A cysteine set in a loop, with a lysine beside it and a histidine close by, marked the site studied here on a bacterial septum formation initiator family protein. The binder was a nanobody, and both chains are numbered sequentially as shown. All structures and outcomes came from computational prediction, not measurement, and real binding may differ.

Target: MTTPPFAPPTDAELAVVSAQLGREARGVVGIAARCVCGNPTVVATLPRLSDGSPFPTFYYLTHPAAAAAMSTLEADHVMPELALLLDDEDVAAAYLRAHQAYLADRAQFGDVPEIAGVSAGGMPTRVKCLHALAGHALAAGEGVNPIGDEALRRSRWSAERCECVEPGAALGR

Starting nanobody: QVQLVESGGGLVQPGRSLRLSCAASGYTLEDFDVAWYRQAPGKQRELVASIFYFSSINYADSVKGRFTISRDNGKNTVYLQMNSLKPEDTAVYYCNVEDLDYWGQGTQVTVSS

Predicted complex (target, then binder):
């Protein structure tokens, strides 16, 4: 896991990210999380893209197997179950801190008034997108985003068990 | 400078279909999560369907199996195909780029015999 500031992505890393997304990667400022094979799982992105659009999703999940795992949880109606965890005051407080940490991390790359106070995935009070919450949890490490951590746990997907199409491609080999 | 335009609403009989469109300018919708919401008279706005940037999809229970959300990146447009329409589907339908609080003007869907 890697947090700001980031080393710039290499050409090999950008090629892998673009293949993962099925389109050219835009605004990547760094690799925020990796598979055990070295391939990106999460990128950090500029909060204002080159076309001028605001972009609140700072930790952008790019790994297809991880994304599919989050999509399966959403299709299985897991999001309402995860939202109920916020009824626990300790979990709600941790989720608020995750929201604040997300904003602080993104702010290092620009002040974008259009997204001020908006983090990702429905934080700090709602569960709206497991892809976004998983991206934060992978980037920040276990113990930061309690809902993202639980989504990853329930998914059984893990960066420690490589499911990449081309393992190790980001290493330039 | 972002514009979202909904279209495709209308008056239809129960059991019929409509296809709603949400066309965007100023944004590449492919990069964002997009949702359809609806608001019936006297009700709160409710989520209908979401399509996420990985093309992951979520539906409200009341529409699952009847509605399909999709995206055409070449046209920068998100669709809501609404089949087997019921009177309780009557509402103004809005598209929204999630987390940016950008909303279209809405398109009226009325399901009535």
């Amino acid at each position: 896991m890697t947090t700001p500031p980031f080393a710039p992505p290499t050409d090999a890393e950008l090629a892998v990210v673009s293949a993962q997304l099925g389109r050219e990667a835009r605004g990547v400022v760094g690799i925020a999380a990796r598979c055990v094979c070295g391939n990106p799982t999460v990128v950090a992105t500029l909060p204002r893209l080159s076309d001028g659009s605001p972009f609140p999703t700072f930790y952008y999940l790019t790994h297809p197997a991880a994304a599919a795992a989050m999509s399966t949880l959403e299709a299985d109606h897991v999001m309402p179950e995860l939202a109920l965890l916020l009824d626990d005051e300790d979990v709600a407080a941790a989720y608020l801190r995750a929201h604040q940490a997300y904003l602080a991390d993104r702010a290092q790359f620009g002040d974008v008034p259009e997204i001020a106070g908006v983090s990702a995935g429905g934080m700090p009070t709602r569960v709206k997108c497991l892809h976004a919450l998983a991206g934060h949890a992978l980037a920040a490490g276990e113990g930061v985003n309690p809902i993202g951590d639980e989504a990853l746990r329930r998914s059984r997907w893990s960066a420690e068990r490589c499911e990449c199409v081309e393992p190790g491609a980001a290493l330039g080999r | 400078q972002v514009q979202l335009v909904e279209s495709g609403g209308g008056l239809v009989q129960p059991g019929r279909s409509l296809r709603l469109s949400c066309a965007a300018s100023g944004y590449t919708l492919e990069d964002f999560d997009v949702a359809w919401y609806r608001q019936a008279p006297g009700k709160q706005r409710e989520l209908v369907a979401s399509i996420f940037y990985f093309s992951s999809i979520n539906y409200a229970d009341s529409v699952k199996g009847r509605f399909t959300i999709s995206r055409d990146n070449g046209k920068n447009t998100v669709y809501l195909q609404m089949n087997s329409l019921k009177p309780e589907d009557t509402a103004v339908y809005y598209c929204n780029v999630e987390d940016l609080d950008y909303w279209g003007q809405g398109t009226q869907v009325t399901v009535s015999s």

In the starting design, the binder's CDR1 acids E30 and D31 paired with the target's R23, and D31 also with R26. In CDR2, F52 lay against the target's E74 and C129, and Y53 against Y60. The CDR3 acids E98 and D99 met the target's K128. This design was the first reference, the standing best against which each trial was compared.

Trial 1 combined D31→S with S56→A and ranked far lower. D31 had formed salt bridges with the target's R23 and R26, while S56, in CDR2, had hydrogen-bonded to S71 and E74. Removing a charge and a hydroxyl together left no reliable pose, and their separate costs could not be told apart.

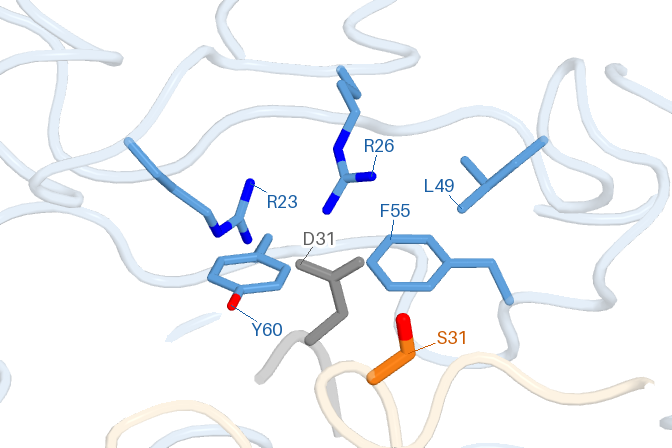
D31→S near the target's R23, R26 and Y60, with the old side chain gray, the new one orange and target residues blue. These views use one predicted model apiece and draw its polar contacts as dashes; the text goes by what most predictions agree on, which may be fewer bonds.

Trial 2 made D33→E in CDR1, F52→I and D99→R, and predicted affinity fell steeply. The variant could not be placed with confidence. Arginine put a positive charge where D99 had paired with the target's K128, a plausible source of repulsion, though the other changes may have contributed.

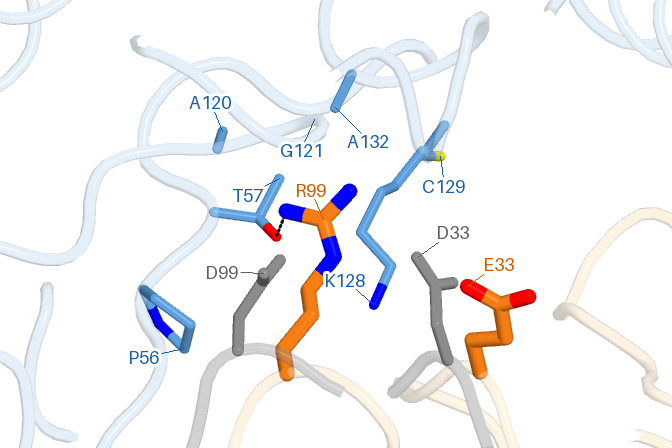
D99→R and D33→E beside the target's P56, K128 and C129.

In trial 3, S56→R alone ranked much worse. Serine had bonded to S71 and E74 on a target helix. Arginine might seem a natural partner for that glutamate, but no dependable pose emerged, perhaps because the long side chain lacked room.

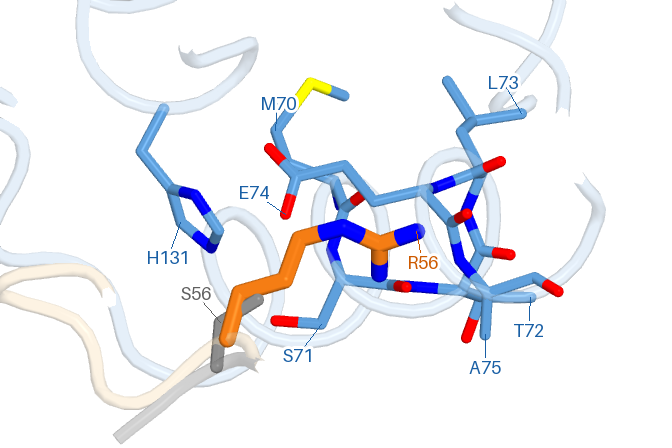
S56→R, overlaid on the earlier pose, near the target's S71, E74 and H131.

Trial 4, F52→K, was predicted to stabilize the complex. Phenylalanine had rested against the target's E74 without answering its charge. Lysine formed a salt bridge with E74 and packed on H131, so complementary charge probably explained the gain. The binder's T28 also found a hydrogen bond to the target's D51, while E98 and D99 lost their salt bridges to K128. This variant became the reference.

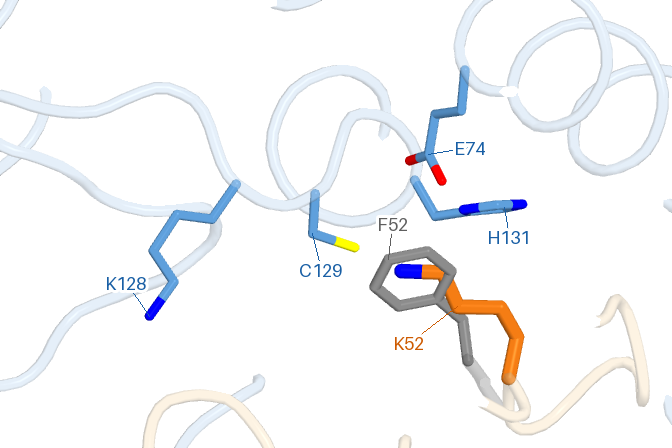
F52→K among the target's E74, K128, C129 and H131.

With Y53→I, trial 5 ranked far below the reference. The tyrosine had packed against the target's L21 and Y60 and hydrogen-bonded to the backbone of L61. Isoleucine has neither the flat ring nor the hydroxyl, which may be why no convincing pose remained.

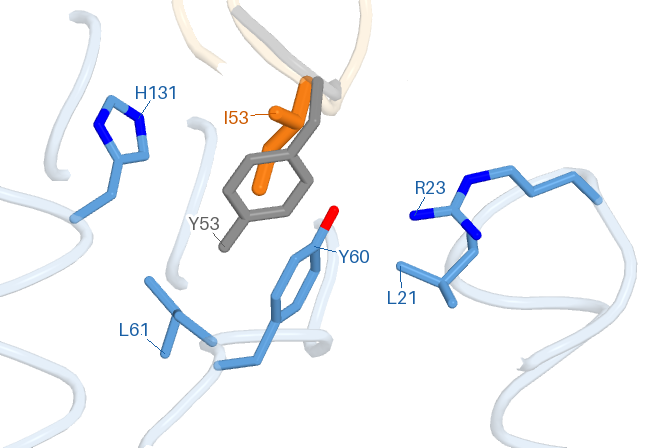
Y53→I near the target's L21, Y60 and L61.

Trial 6 joined V34→I, F54→Y and D99→W, and was predicted to destabilize the complex severely. V34, in CDR1, had no consistent target contact. F54, in CDR2, had leaned on the target's A67, and D99 had bonded to the backbone of G121. Every change added bulk, but without a trustworthy pose none could be singled out.

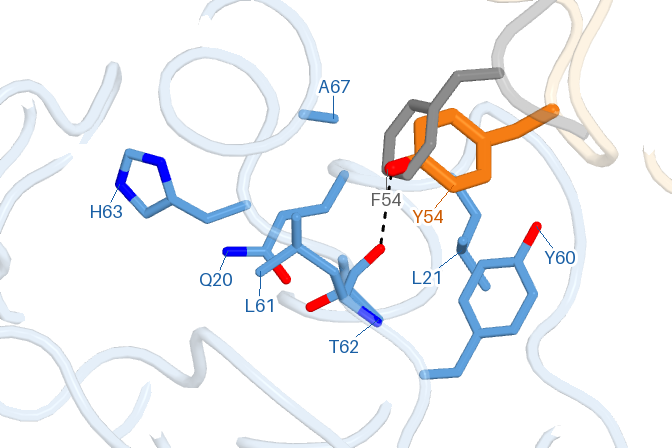
F54→Y near the target's L21, Y60 and A67.

Trial 7 paired E30→W with D99→M and ranked lower. Tryptophan still lay against the target's R23 but could not keep the salt bridge. Methionine gave up the hydrogen bond to G121 and only grazed P56 and V118. Polar interactions had apparently been traded for little new packing.

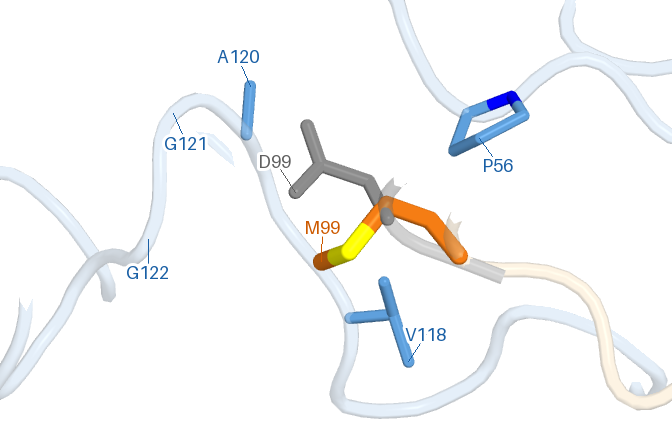
D99→M beside the target's P56, V118 and G121.

Under F32→A, S56→I and E98→I, in trial 8, predicted affinity fell. Alanine lost the contact that the CDR1 phenylalanine had made with the target's F55. I56 packed on A67 instead of bonding to S71, and position 98 remained at the fringe of K128. The binder's D31 also lost its backbone hydrogen bond to Y60, so the cost had several possible sources.

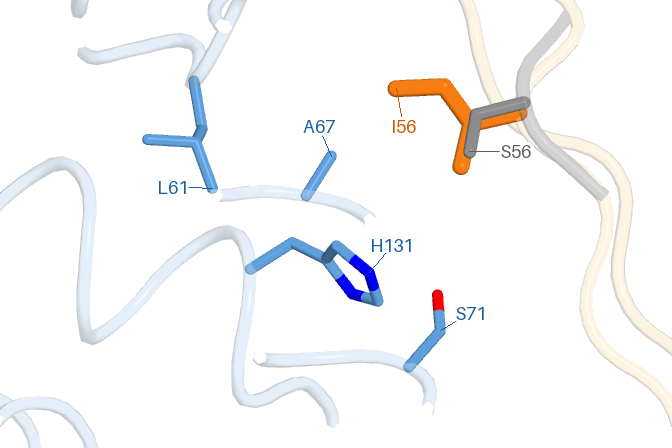
S56→I, with the earlier binder overlaid on the new pose, near the target's A67 and S71.

Trial 9 introduced T28→V, D31→V and Y53→W, and ranked far worse. The CDR1 valines removed groups that had engaged the target's D51, R23 and R26, while tryptophan replaced the tyrosine that had bonded to L61. The model found no credible arrangement for this less polar surface.

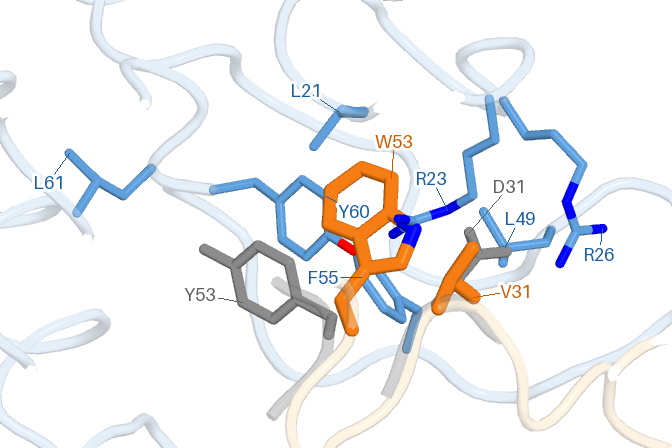
Y53→W and D31→V, overlaid on the earlier pose, near the target's R23, R26, Y60 and L61.

Trial 10 tested D31→N, Y53→F and F54→L, and the ranking dropped sharply. N31 touched the target's L49 but lost the arginine salt bridges. F53 kept the packing on L21 and Y60 without the hydrogen bonds, and L54 met L21 in place of A67. The lost polar contacts offered the likeliest explanation.

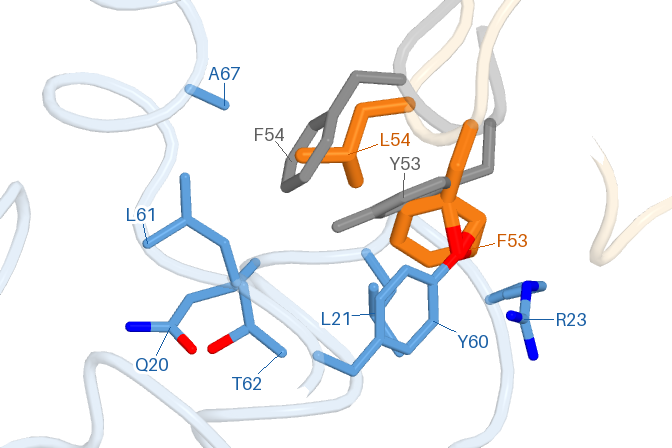
Y53→F and F54→L around the target's L21, Y60 and A67.

In trial 11, D31→H with Y53→L ranked lower. The binder shifted, bringing H31 against the target's L49 and F55, and L53 against T57 and Y60. Neither kept its predecessor's polar contacts, and the binder's K52 exchanged its salt bridge to E74 for a hydrogen bond to the K128 backbone. The new packing seemingly did not make up for these losses.

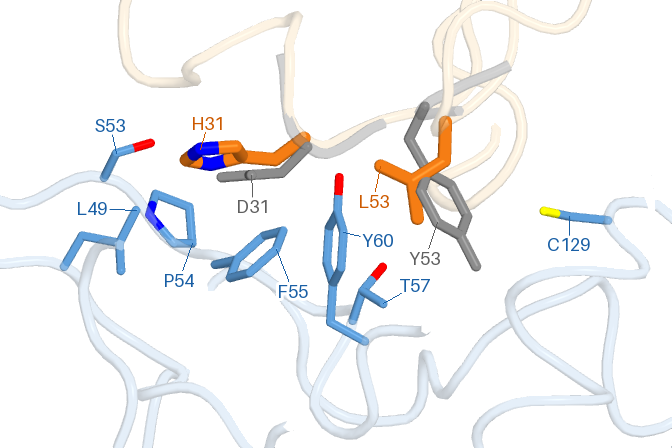
D31→H and Y53→L, with the earlier binder overlaid on the new pose, near the target's L49, F55, T57 and Y60.

Trial 12 brought together D31→N, F54→N and E98→W, and predicted affinity rose. The pose shifted, and the salt bridges from CDR1 disappeared. N31 instead hydrogen-bonded to the target's R26 and the backbone of P54, while staying against F55. N54 packed on Y60 and H131, and W98 lay on K128, where a broad ring can cover a lysine's aliphatic stem.

Elsewhere, the binder's Y27 reached E114, F32 moved from F55 onto P56, and Y53 now bonded to the backbone of A132. No change could be credited alone, and since D31→N had also been part of trial 10, its value probably depended on its neighbours. All three were carried into the new reference.

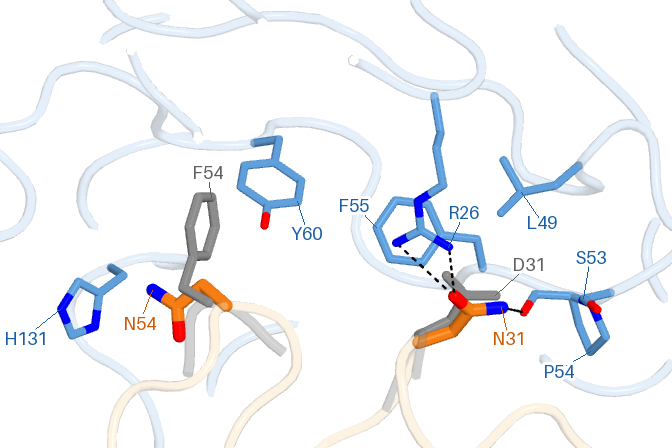
D31→N and F54→N, with the earlier binder overlaid on the new pose, near the target's R26, P54, Y60 and H131.

Trial 13 applied E30→L, D33→G and Y53→R, and ranked much lower, with no well-defined pose. E30 and D33 had been only marginal contacts, whereas Y53 had nestled among the target's F55, T57, Y60 and A132. Putting a charge into that largely nonpolar niche was the main suspect, although glycine could also have loosened CDR1.

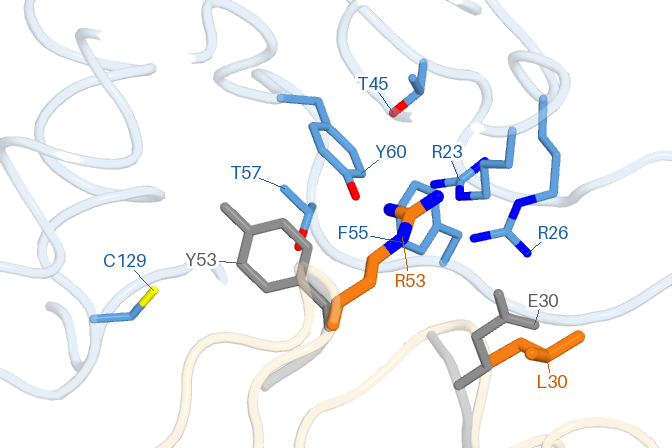
Y53→R and E30→L, overlaid on the earlier pose, near the target's R23, R26, F55 and Y60.

Trial 14, D33→F with D99→E, ranked higher. D33 had hardly reached the target's C129, but phenylalanine packed on K128. The longer E99 kept the contact with V118 and added P56. The binder also gained hydrogen bonds from K52 to H131 and from N58 to E74, along with packing of W98 on G122, while K52 released the K128 backbone and L100 left I115. Fuller coverage of the target's loops may have driven the gain, and both changes entered the reference.

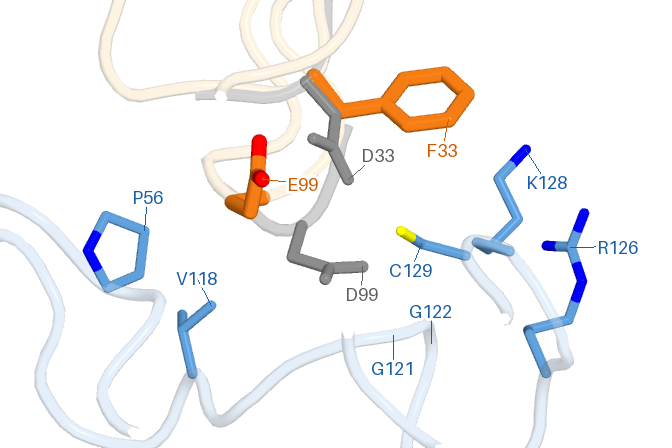
D99→E and D33→F beside the target's P56, V118, K128 and C129.

Trial 15 made only Y53→F and was predicted to destabilize the complex. The ring kept its packing on the target's F55, T57, Y60 and C129, but the hydrogen bond to the A132 backbone vanished. This clean comparison suggested that the hydroxyl mattered in its own right.

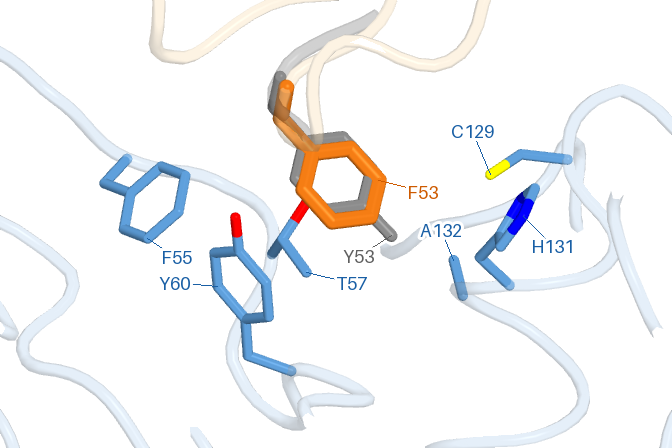
Y53→F among the target's F55, T57, Y60 and A132.

For Y53→F, S56→A and E99→W, in trial 16, predicted affinity fell heavily and the pose became uncertain. Beyond the missing tyrosine hydroxyl, alanine replaced a serine that only brushed the target, and tryptophan added bulk where E99 had met P56 and V118. The further changes apparently deepened the loss seen with Y53→F alone.

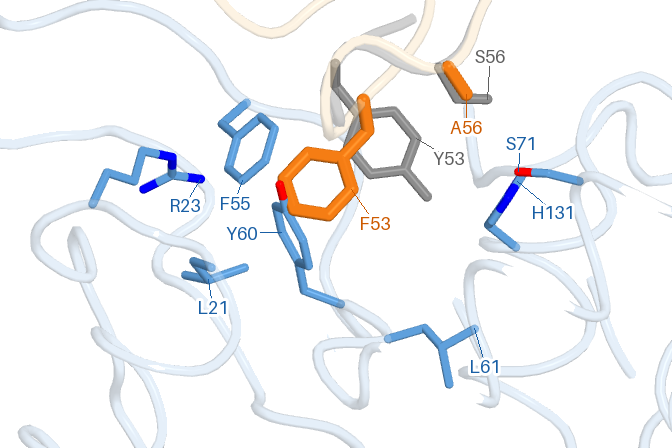
Y53→F and S56→A, overlaid on the earlier pose, near the target's F55, Y60, S71 and H131.

Trial 17, L100→R in CDR3, ranked far worse. Leucine had only skimmed the target's E114 and I115, yet the arginine variant had no reliable pose despite the nearby acid. The contacts did not explain so large an effect.

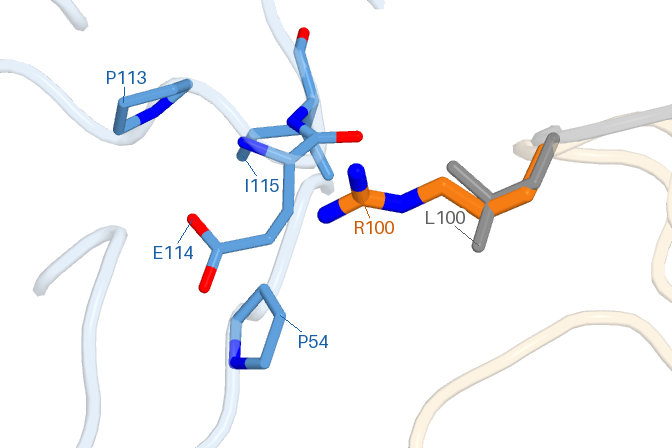
L100→R, overlaid on the earlier pose, near the target's P54, E114 and I115.

The best design was that of trial 14, carrying D31→N, D33→F, F52→K, F54→N, E98→W and D99→E. It ranked far above the start, and its interface was predicted with confidence.

Final nanobody: QVQLVESGGGLVQPGRSLRLSCAASGYTLENFFVAWYRQAPGKQRELVASIKYNSSINYADSVKGRFTISRDNGKNTVYLQMNSLKPEDTAVYYCNVWELDYWGQGTQVTVSS

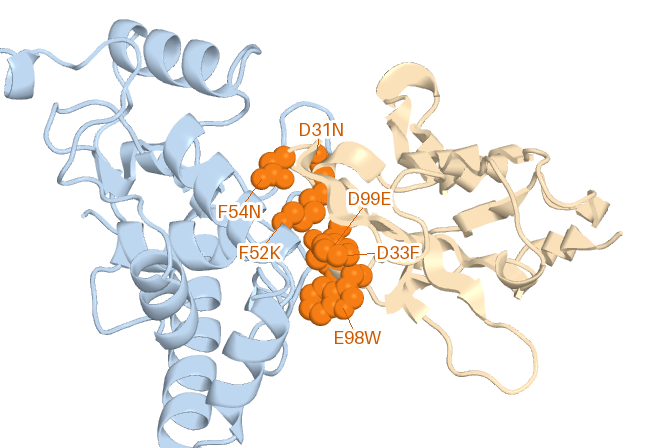
The whole final complex, with the target pale blue, the binder pale orange and side chains that differ from the start as orange spheres.

For this target, the predictions favored a CDR2 with lysine at 52, pairing with the target's E74, and tyrosine at 53, its ring among F55, T57, Y60 and C129 and its hydroxyl on the A132 backbone. Single changes supported both choices. On the evidence of combined changes, they also favored asparagines at binder positions 31 and 54, aromatic rings at 33 and 98 against the target's K128, and glutamate at 99 beside P56 and V118. The binder's T28 and F32 held the loop from S53 to P56 throughout the final interface, while Y27, N58 and D61 reached E114, E74 and H77.

The predictions disfavored every tested replacement of the binder's Y53, and arginine at 56 or 100, even with a target glutamate nearby. Variants that gave up the acid at 99 also ranked lower, though that change was never tested alone.